# Shaping a minibinder against ribosomal protein uS11

The starting design is a helical minibinder of 73 residues that lays its first helix across the strands of its target, the bacterial small ribosomal subunit protein uS11.

Target sequence: MARRPRTRRRDRGQVPVGKAYIQSTFNNTIVTLTDPTGNAVAWGSSGTAGFTGSRKSTAFAAQRAGEEAAKKAMEQGMRQVDVYLRGPGAGREAAVRALQSLVYLSRV

Starting binder: PAPPEEKYELQLEAMEIVVELEAKERITPADVARLKRAIQRIADGAGMTVEEQIAKYPVFKAAHIAVIERGEQ

Computed backbone of the complex, before any changes:
Amino acid sequence: MARRPRTRRRDRGQVPVGKAYIQSTFNNTIVTLTDPTGNAVAWGSSGTAGFTGSRKSTAFAAQRAGEEAAKKAMEQGMRQVDVYLRGPGAGREAAVRALQSLVYLSRV
Amino acid sequence: PAPPEEKYELQLEAMEIVVELEAKERITPADVARLKRAIQRIADGAGMTVEEQIAKYPVFKAAHIAVIERGEQ
């Protein structure tokens, strides 16, 4: 036990490459950034980005959701993601663009 | 070990619950229990307690606290 690091310092550089899952619905867009094994590192949604009420479904809200998630993931060292898109919502492209502006990514 | 897509589905389920509850005017004890069960399933898949999961991943902590505090008001 005494030799094992506490992991507090390792969090910043442990996830340089990961996955970005974008779930777009008519009511909200959820962006989840995970490590390669699927463990969530950061989430963002229209609600967690500070939008409430009728503003939550817009492309602008989806962009802010992606920015929130990318910012948190970058704080943990993430720099590149494979993007997985799910759902019919209009905000998924806006969320993808937000990820491109903050981290390097490739579409899958 | 659970495949990455299965882990994502559990995390998505929990996040969808958080998003739903953030939009509600009134959060019930049943709503809180539903979120706790979803987080429990994530923790079980990771081999840790719910408390460990929340502590390790601050994104869960913030969402969990906000919903729980509203549901207990």

Along binder helix 1, Tyr8, Leu12 and Met15 cover a surface running from target Tyr21 past Ile30 to Trp43. Binder Glu9 pairs with target Arg86, while binder Lys7 and Gln11 meet the target loop around Gly38. Farther along the binder, Val59 and Phe60 also rest on target Trp43.

All structures and binding outcomes here are computational estimates, and none has been measured. Each candidate makes substitutions in the current lead, the best binder so far.

## The middle of helix 1

Binder Leu12 rests on target Gln23 and Ile30. What verdict would you give L12V for binding the target?

Result: Unfavourable; predicted binding goes down. No reliable pose emerges, but the shorter, β-branched valine may fail to reach the target's strands.

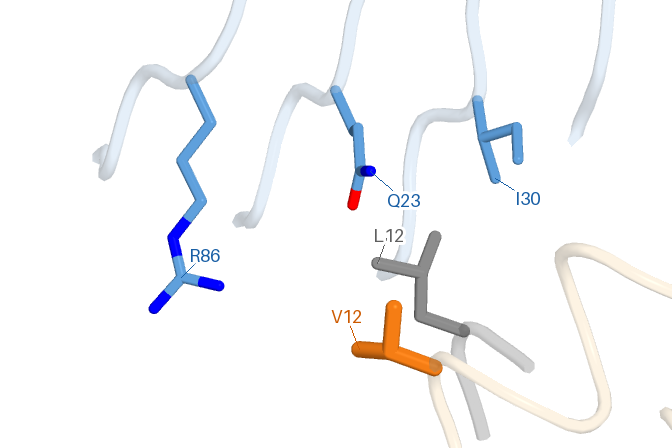
L12V near target Gln23, Ile30 and Arg86, with the old side chain gray, the new one orange and target residues blue. These views use one predicted model apiece and draw its polar contacts as dashes; only those that persist from model to model count as bonds in the text.

Two turns beyond Leu12 and its contacts, binder Val19 grazes target Asn28, Ile30 and Ser45. Is L12A/V19I harmful or helpful?

Result: Harmful, the prediction suggests. The binder cannot be placed with confidence. Shortening Leu12 is again a plausible cause, though the two effects are not separated.

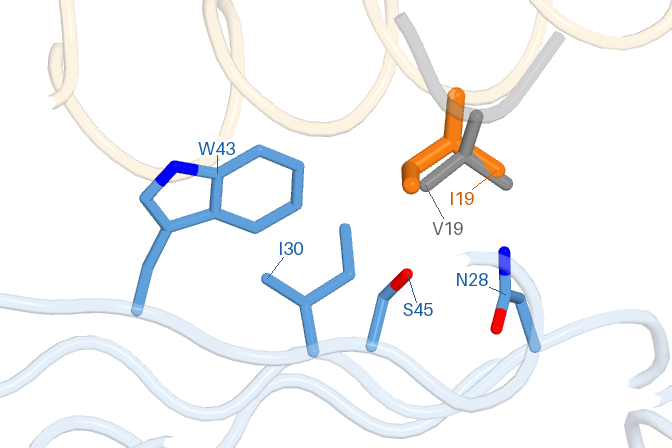
V19I near target Asn28, Ile30, Trp43 and Ser45.

Binder Glu16 only brushes target Ile30. Would E16Q help or hurt the interaction?

Result: Neither, really; predicted binding is about the same. The charge may matter little, although the pose is uncertain. The starting design remains the current lead.

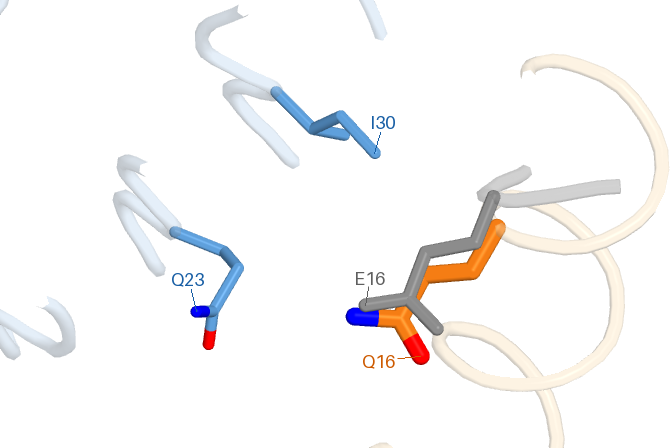
E16Q near target Gln23 and Ile30.

Binder Met15 lies against target Ile30 and Trp43. Does M15Q weaken or strengthen the association?

Result: It strengthens the predicted association greatly, and this candidate becomes the current lead. Gln15 keeps both contacts and adds a hydrogen bond to target Thr32, so its amide probably supplies a partner that this hydroxyl lacks with methionine. Binder Ala63 and His64 now reach target Trp43, while binder Gln11 loses its hydrogen bonds to the target loop.

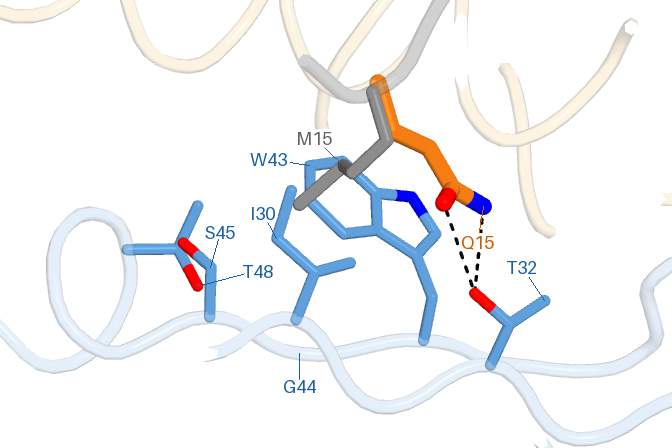
M15Q among target Ile30, Thr32 and Trp43.

## Helix 1 and its flanks

Binder Glu9 forms a salt bridge with target Arg86. Does E9D weaken binding?

Result: Yes, predicted binding falls sharply. The salt bridge survives and binder Val19 gains target Ile30, but binder Ala63 and His64 leave target Trp43. Keeping the bridge with a shorter side chain may shift the whole binder.

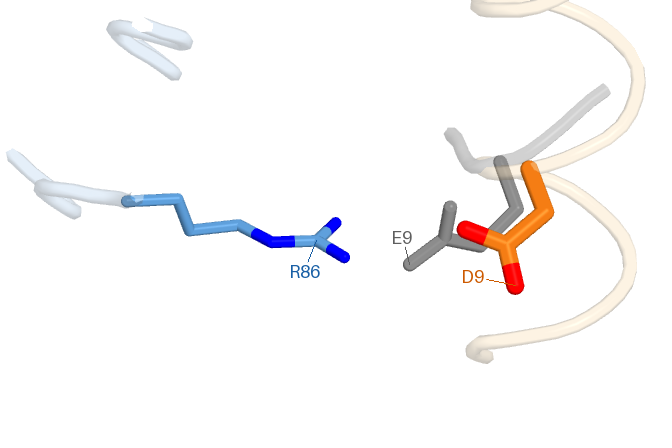
E9D beside target Arg86.

Binder Tyr8 contacts target Tyr21, Thr32 and Arg86, and binder Gln11 touches target Ala40. What verdict would you give Y8W/Q11H?

Result: Favourable; predicted binding goes up, and both substitutions enter the current lead. Trp8 spreads over target Tyr21, Ile22, Gln23, Tyr84 and Arg86. Binder His11 hydrogen-bonds to the backbone of target Gly38 and Ala40 and adds contact with target Asn39. The broader ring, the renewed hold on the loop, or both could be responsible.

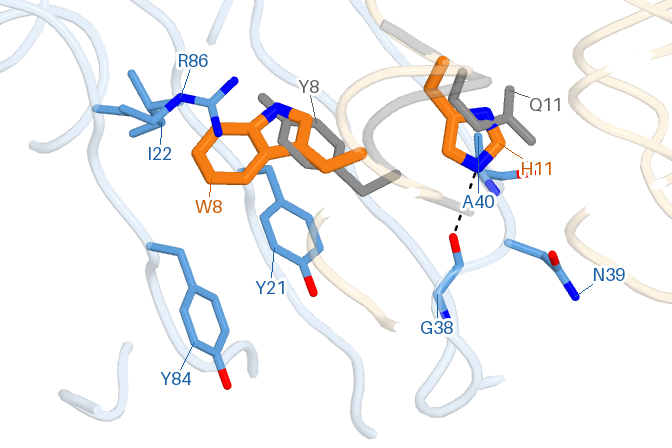
Y8W/Q11H with target Tyr21, Gly38, Asn39, Ala40, Tyr84 and Arg86.

Binder Leu12 still sits on target Gln23 and Ile30, while binder Glu22 skims target Thr48. Is L12M/E22D harmful or helpful?

Result: Very harmful, by prediction. Met12 trades target Ile30 for Tyr21, binder Asp22 has no stable contact, and binder Trp8 loses target Gln23. Leucine's shape may suit this spot best, though E22D could share the blame.

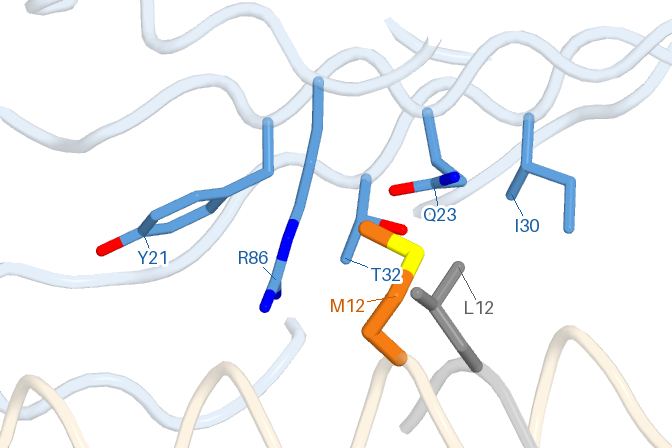
L12M among target Tyr21, Gln23 and Ile30.

## Around the target's loop and Trp43

Binder Ala46 lightly touches target Asn39, and binder Phe60 has no persistent target contact in the current lead. Would A46Y/F60L help or hurt?

Result: Hurt, with a large predicted loss. Tyr46 only skims the target loop, and Leu60 finds no lasting partner. Binder Glu9 loses its salt bridge and binder Trp8 loses target Tyr84, which suggests that changes outside helix 1 can disturb how it sits.

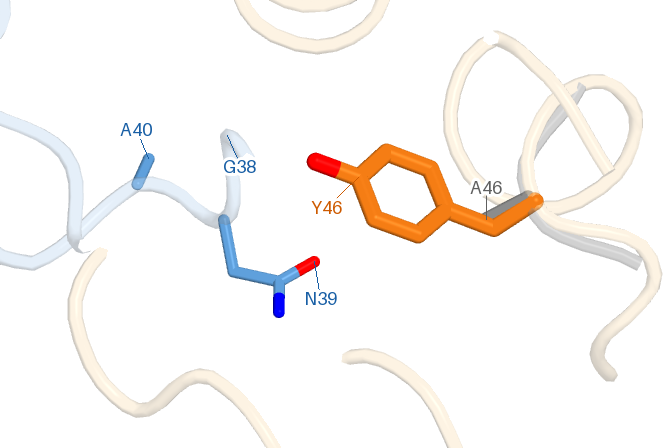
A46Y near target Gly38, Asn39 and Ala40, with the old binder laid onto the new pose.

Binder Lys7 hydrogen-bonds to the backbone of target Thr37 and touches target Gly38; binder Gln15 engages target Ile30, Thr32 and Trp43. Does K7S/Q15L weaken or strengthen the association?

Result: It weakens the computed association severely, leaving no trustworthy pose. Serine lacks lysine's reach and leucine's side chain cannot hydrogen-bond, so either could remove a polar anchor.

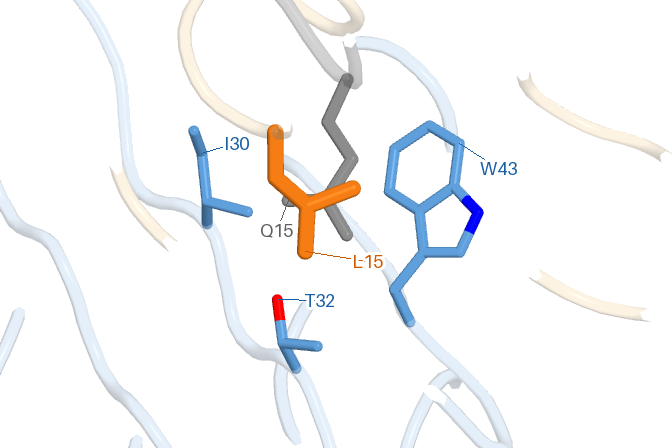
Q15L beside target Ile30, Thr32 and Trp43.

Binder Glu9 pairs with target Arg86, and Val59, in a binder loop, rests on target Val41 and Ala42. Does E9D/V59T weaken binding?

Result: No, it strengthens predicted binding, and the pair joins the current lead. Asp9 keeps the salt bridge. Thr59 makes only glancing contact, but binder Tyr57 settles against target Asp35 and Val41, and binder Phe60 against target Ala40. The gain may come from this reseating. E9D alone is unfavourable in an earlier lead, but positions 8 and 11 have since changed too, so V59T cannot take sole credit.

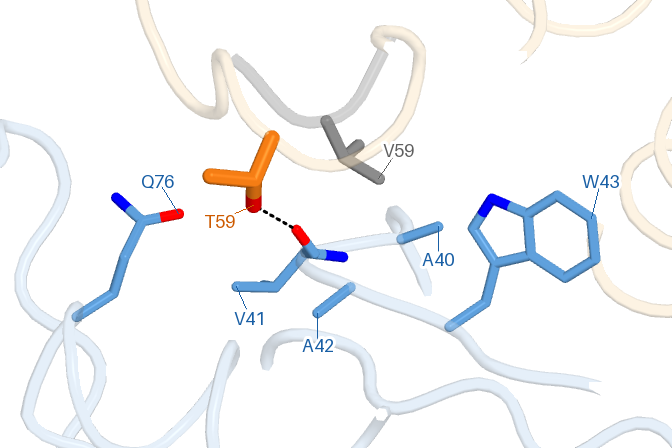
V59T near target Val41, Ala42 and Gln76.

Binder Phe60 now lies on target Ala40, Val41 and Trp43, its backbone hydrogen-bonding to the latter two. Binder Ala46 still grazes target Asn39. What verdict would you give A46L/F60W?

Result: Unfavourable; predicted binding drops steeply. Leu46 meets target Asn39, and binder Trp60 hydrogen-bonds to the backbone of target Ala40. However, it stops packing against target Trp43 and loses the backbone bond to target Val41, while binder Lys7 loosens its hold on the loop. The added bulk may fit poorly despite the new contacts.

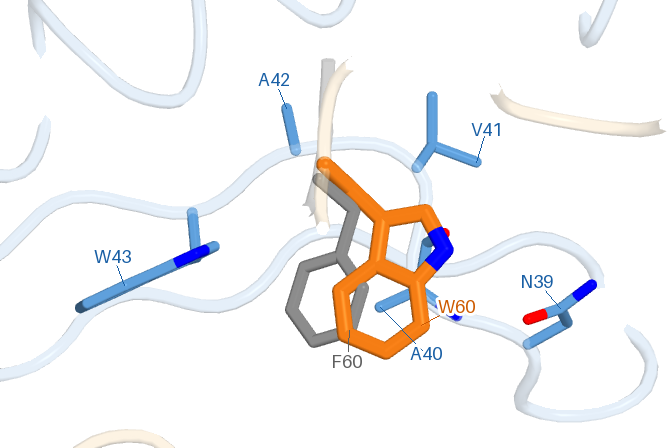
F60W among target Asn39, Ala40, Val41 and Trp43.

Binder His11 leans on target Asn39 and Ala40, next to the patch that binder Phe60 covers. Is H11I/F60I harmful or helpful?

Result: Markedly harmful, according to the prediction. Without a dependable pose, contacts cannot explain it, though two branched side chains may be poor replacements for flat rings.

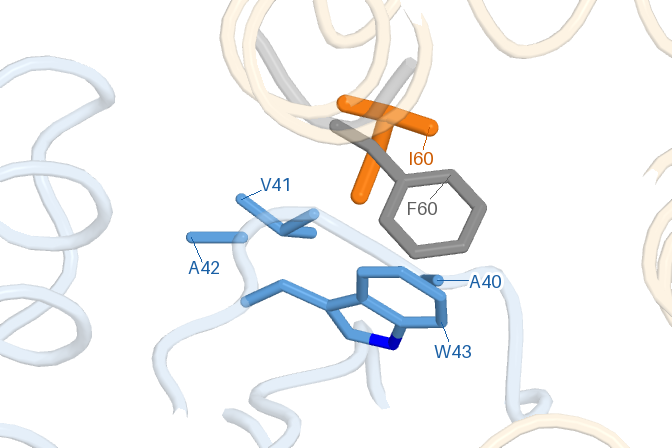
F60I near target Ala40, Val41, Ala42 and Trp43.

## The far end of helix 1 and the neighbouring helices

Binder Glu22 makes slight contact with target Thr48. Would E22K help or hurt?

Result: Hurt; binding is expected to weaken. Lys22 touches target Thr48 just as lightly, but binder Tyr57 stops packing against target Asp35, and binder Phe60 against target Ala40 and Val41. The local contacts do not explain these distant shifts.

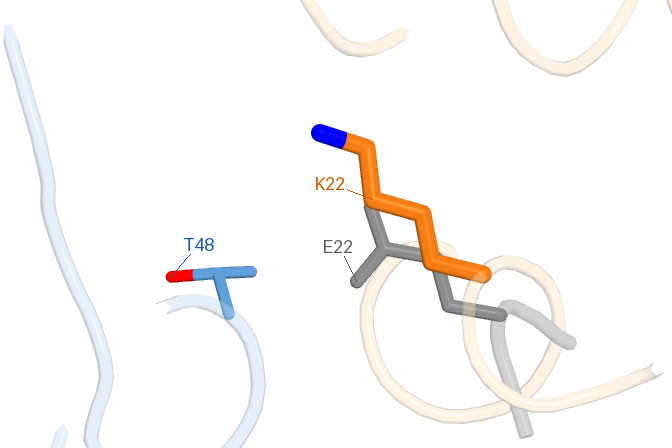
E22K beside target Thr48.

Binder Gln15 hydrogen-bonds to target Thr32 between target Ile30 and Trp43, and binder Val19 touches that same tryptophan. Does Q15M/V19I weaken or strengthen the association?

Result: It weakens the modelled association greatly. Met15 contacts target Thr32 and Trp43, and binder Ile19 adds target Ile30, but the hydrogen bond is gone. Together with M15Q alone, this points to the value of the amide, although V19I may contribute.

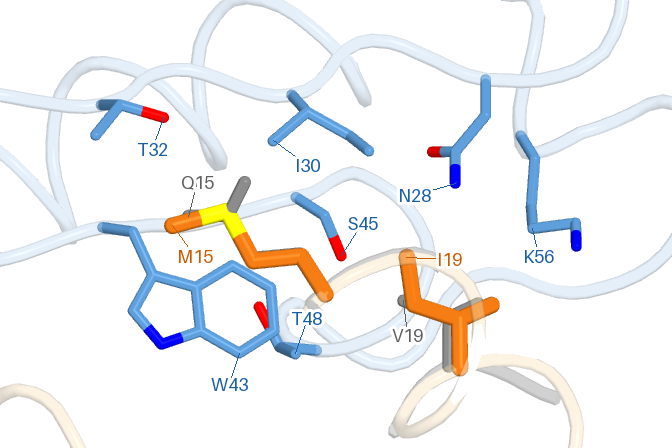
Q15M/V19I among target Ile30, Thr32 and Trp43.

Binder Ala55, in helix 3, has no regular target contact, and binder Ala63, in helix 4, brushes target Trp43. Does A55G/A63Q weaken binding?

Result: Yes, it is predicted to. Gln63 lies against target Trp43 and hydrogen-bonds to its backbone, but binder Phe60 loses its own bond to that residue and its packing against target Ala40 and Val41. Glutamine may displace better contacts, or glycine may loosen helix 3.

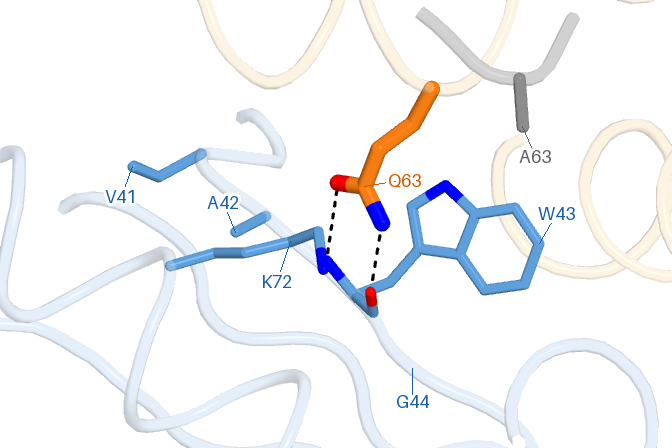
A63Q near target Val41, Ala42, Trp43 and Gly44.

Binder Ala55 stays off the target, whereas binder Phe60 holds target Ala40, Val41 and Trp43. What verdict would you give A55R/F60L?

Result: Unfavourable; computed binding goes far down. Neither new side chain keeps a stable target contact, although binder Gln53 and Tyr57 pick up target Asn39. Losing phenylalanine's fit is a likely cause, but it is not tested alone.

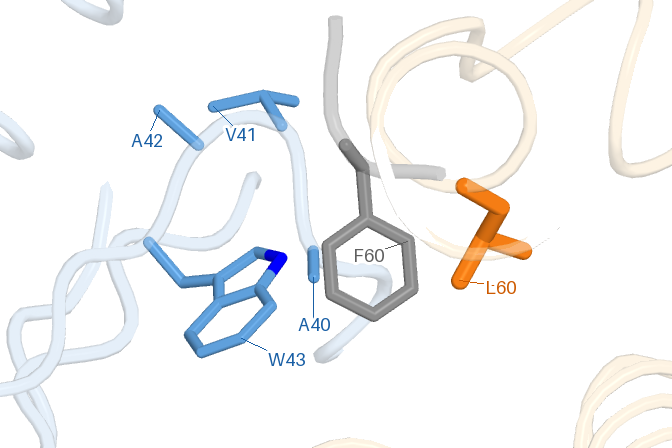
F60L near target Ala40, Val41, Ala42 and Trp43.

## The Tyr21 patch and the interface rim

Binder Trp8 covers target Tyr21, Tyr84, Leu85 and Arg86. Is W8V harmful or helpful?

Result: Strongly harmful in the prediction. Of those partners, Val8 keeps only target Tyr21. This single substitution suggests that it takes a broad ring to span the patch.

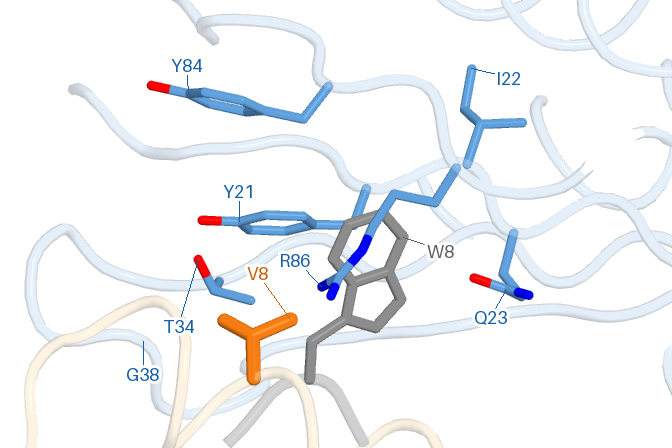
W8V among target Tyr21, Tyr84 and Arg86.

Pro58, in the binder loop, just reaches target Gln76. Would P58I help or hurt?

Result: Hurt, and by a wide predicted margin. Ile58 has no lasting contact, and neighbouring Tyr57 loses its hold on target Asp35 and Val41. Proline's restricted backbone probably keeps the loop in shape for its neighbour.

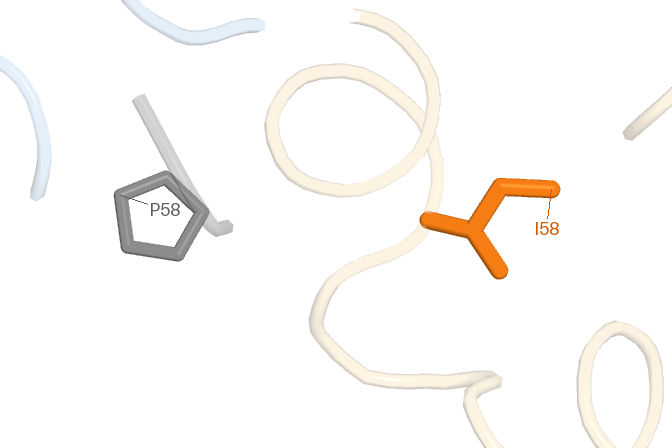
P58I with the old binder laid onto the new pose and no target residue close enough to draw.

Binder Glu16 still skims target Ile30. Does E16I weaken or strengthen the association?

Result: It weakens the predicted association. Ile16 makes no firmer contact, and binder Tyr57 shifts its packing from target Asp35 to Asn39. Since glutamine is tolerated in the starting design, isoleucine's branched, nonpolar shape may matter more than the lost charge.

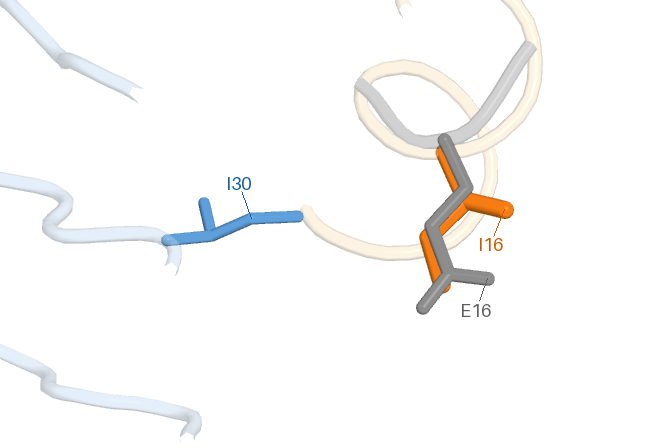
E16I beside target Ile30.

## What uS11 wants from a binder

The best design overall is the lead established by E9D/V59T. It carries Y8W/E9D/Q11H/M15Q/V59T, has a confidently modelled interface, and is predicted to bind far better than the start.

Final binder: PAPPEEKWDLHLEAQEIVVELEAKERITPADVARLKRAIQRIADGAGMTVEEQIAKYPTFKAAHIAVIERGEQ

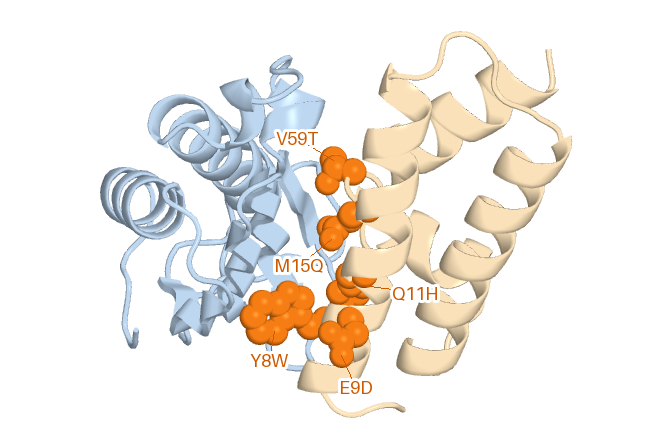
The whole final complex, with the target pale blue, the binder pale orange and side chains that differ from the start as orange spheres.

The predictions favour a helix that matches the mixed chemistry of the target's strands. It offers a broad aromatic ring at binder position 8 for target Tyr21, Tyr84 and Arg86, and leucine at 12 for target Gln23 and Ile30. Glutamine at 15, the clearest single gain, packs between target Ile30 and Trp43 while hydrogen-bonding to target Thr32. Binder Lys7 and His11 hold the target loop, and binder Glu5 and Asp9 pair with target Arg86, though the preferred acid at position 9 may depend on its surroundings.

The predictions also favour a second contact area. Binder Tyr57, apparently positioned by Pro58, meets target Asp35 and Val41. Binder Phe60 lies along target Ala40, Val41 and Trp43, and binder Val18, Val19 and His64 gather around that tryptophan.

They disfavour shrinking binder position 8 or 12, making 15 or 16 nonpolar, reversing the charge at 22, and exchanging the loop proline for isoleucine. Every candidate that replaces Phe60 also fares much worse, though always alongside another substitution. Extra bulk at the rim is best avoided when its new contacts come at the expense of these anchors.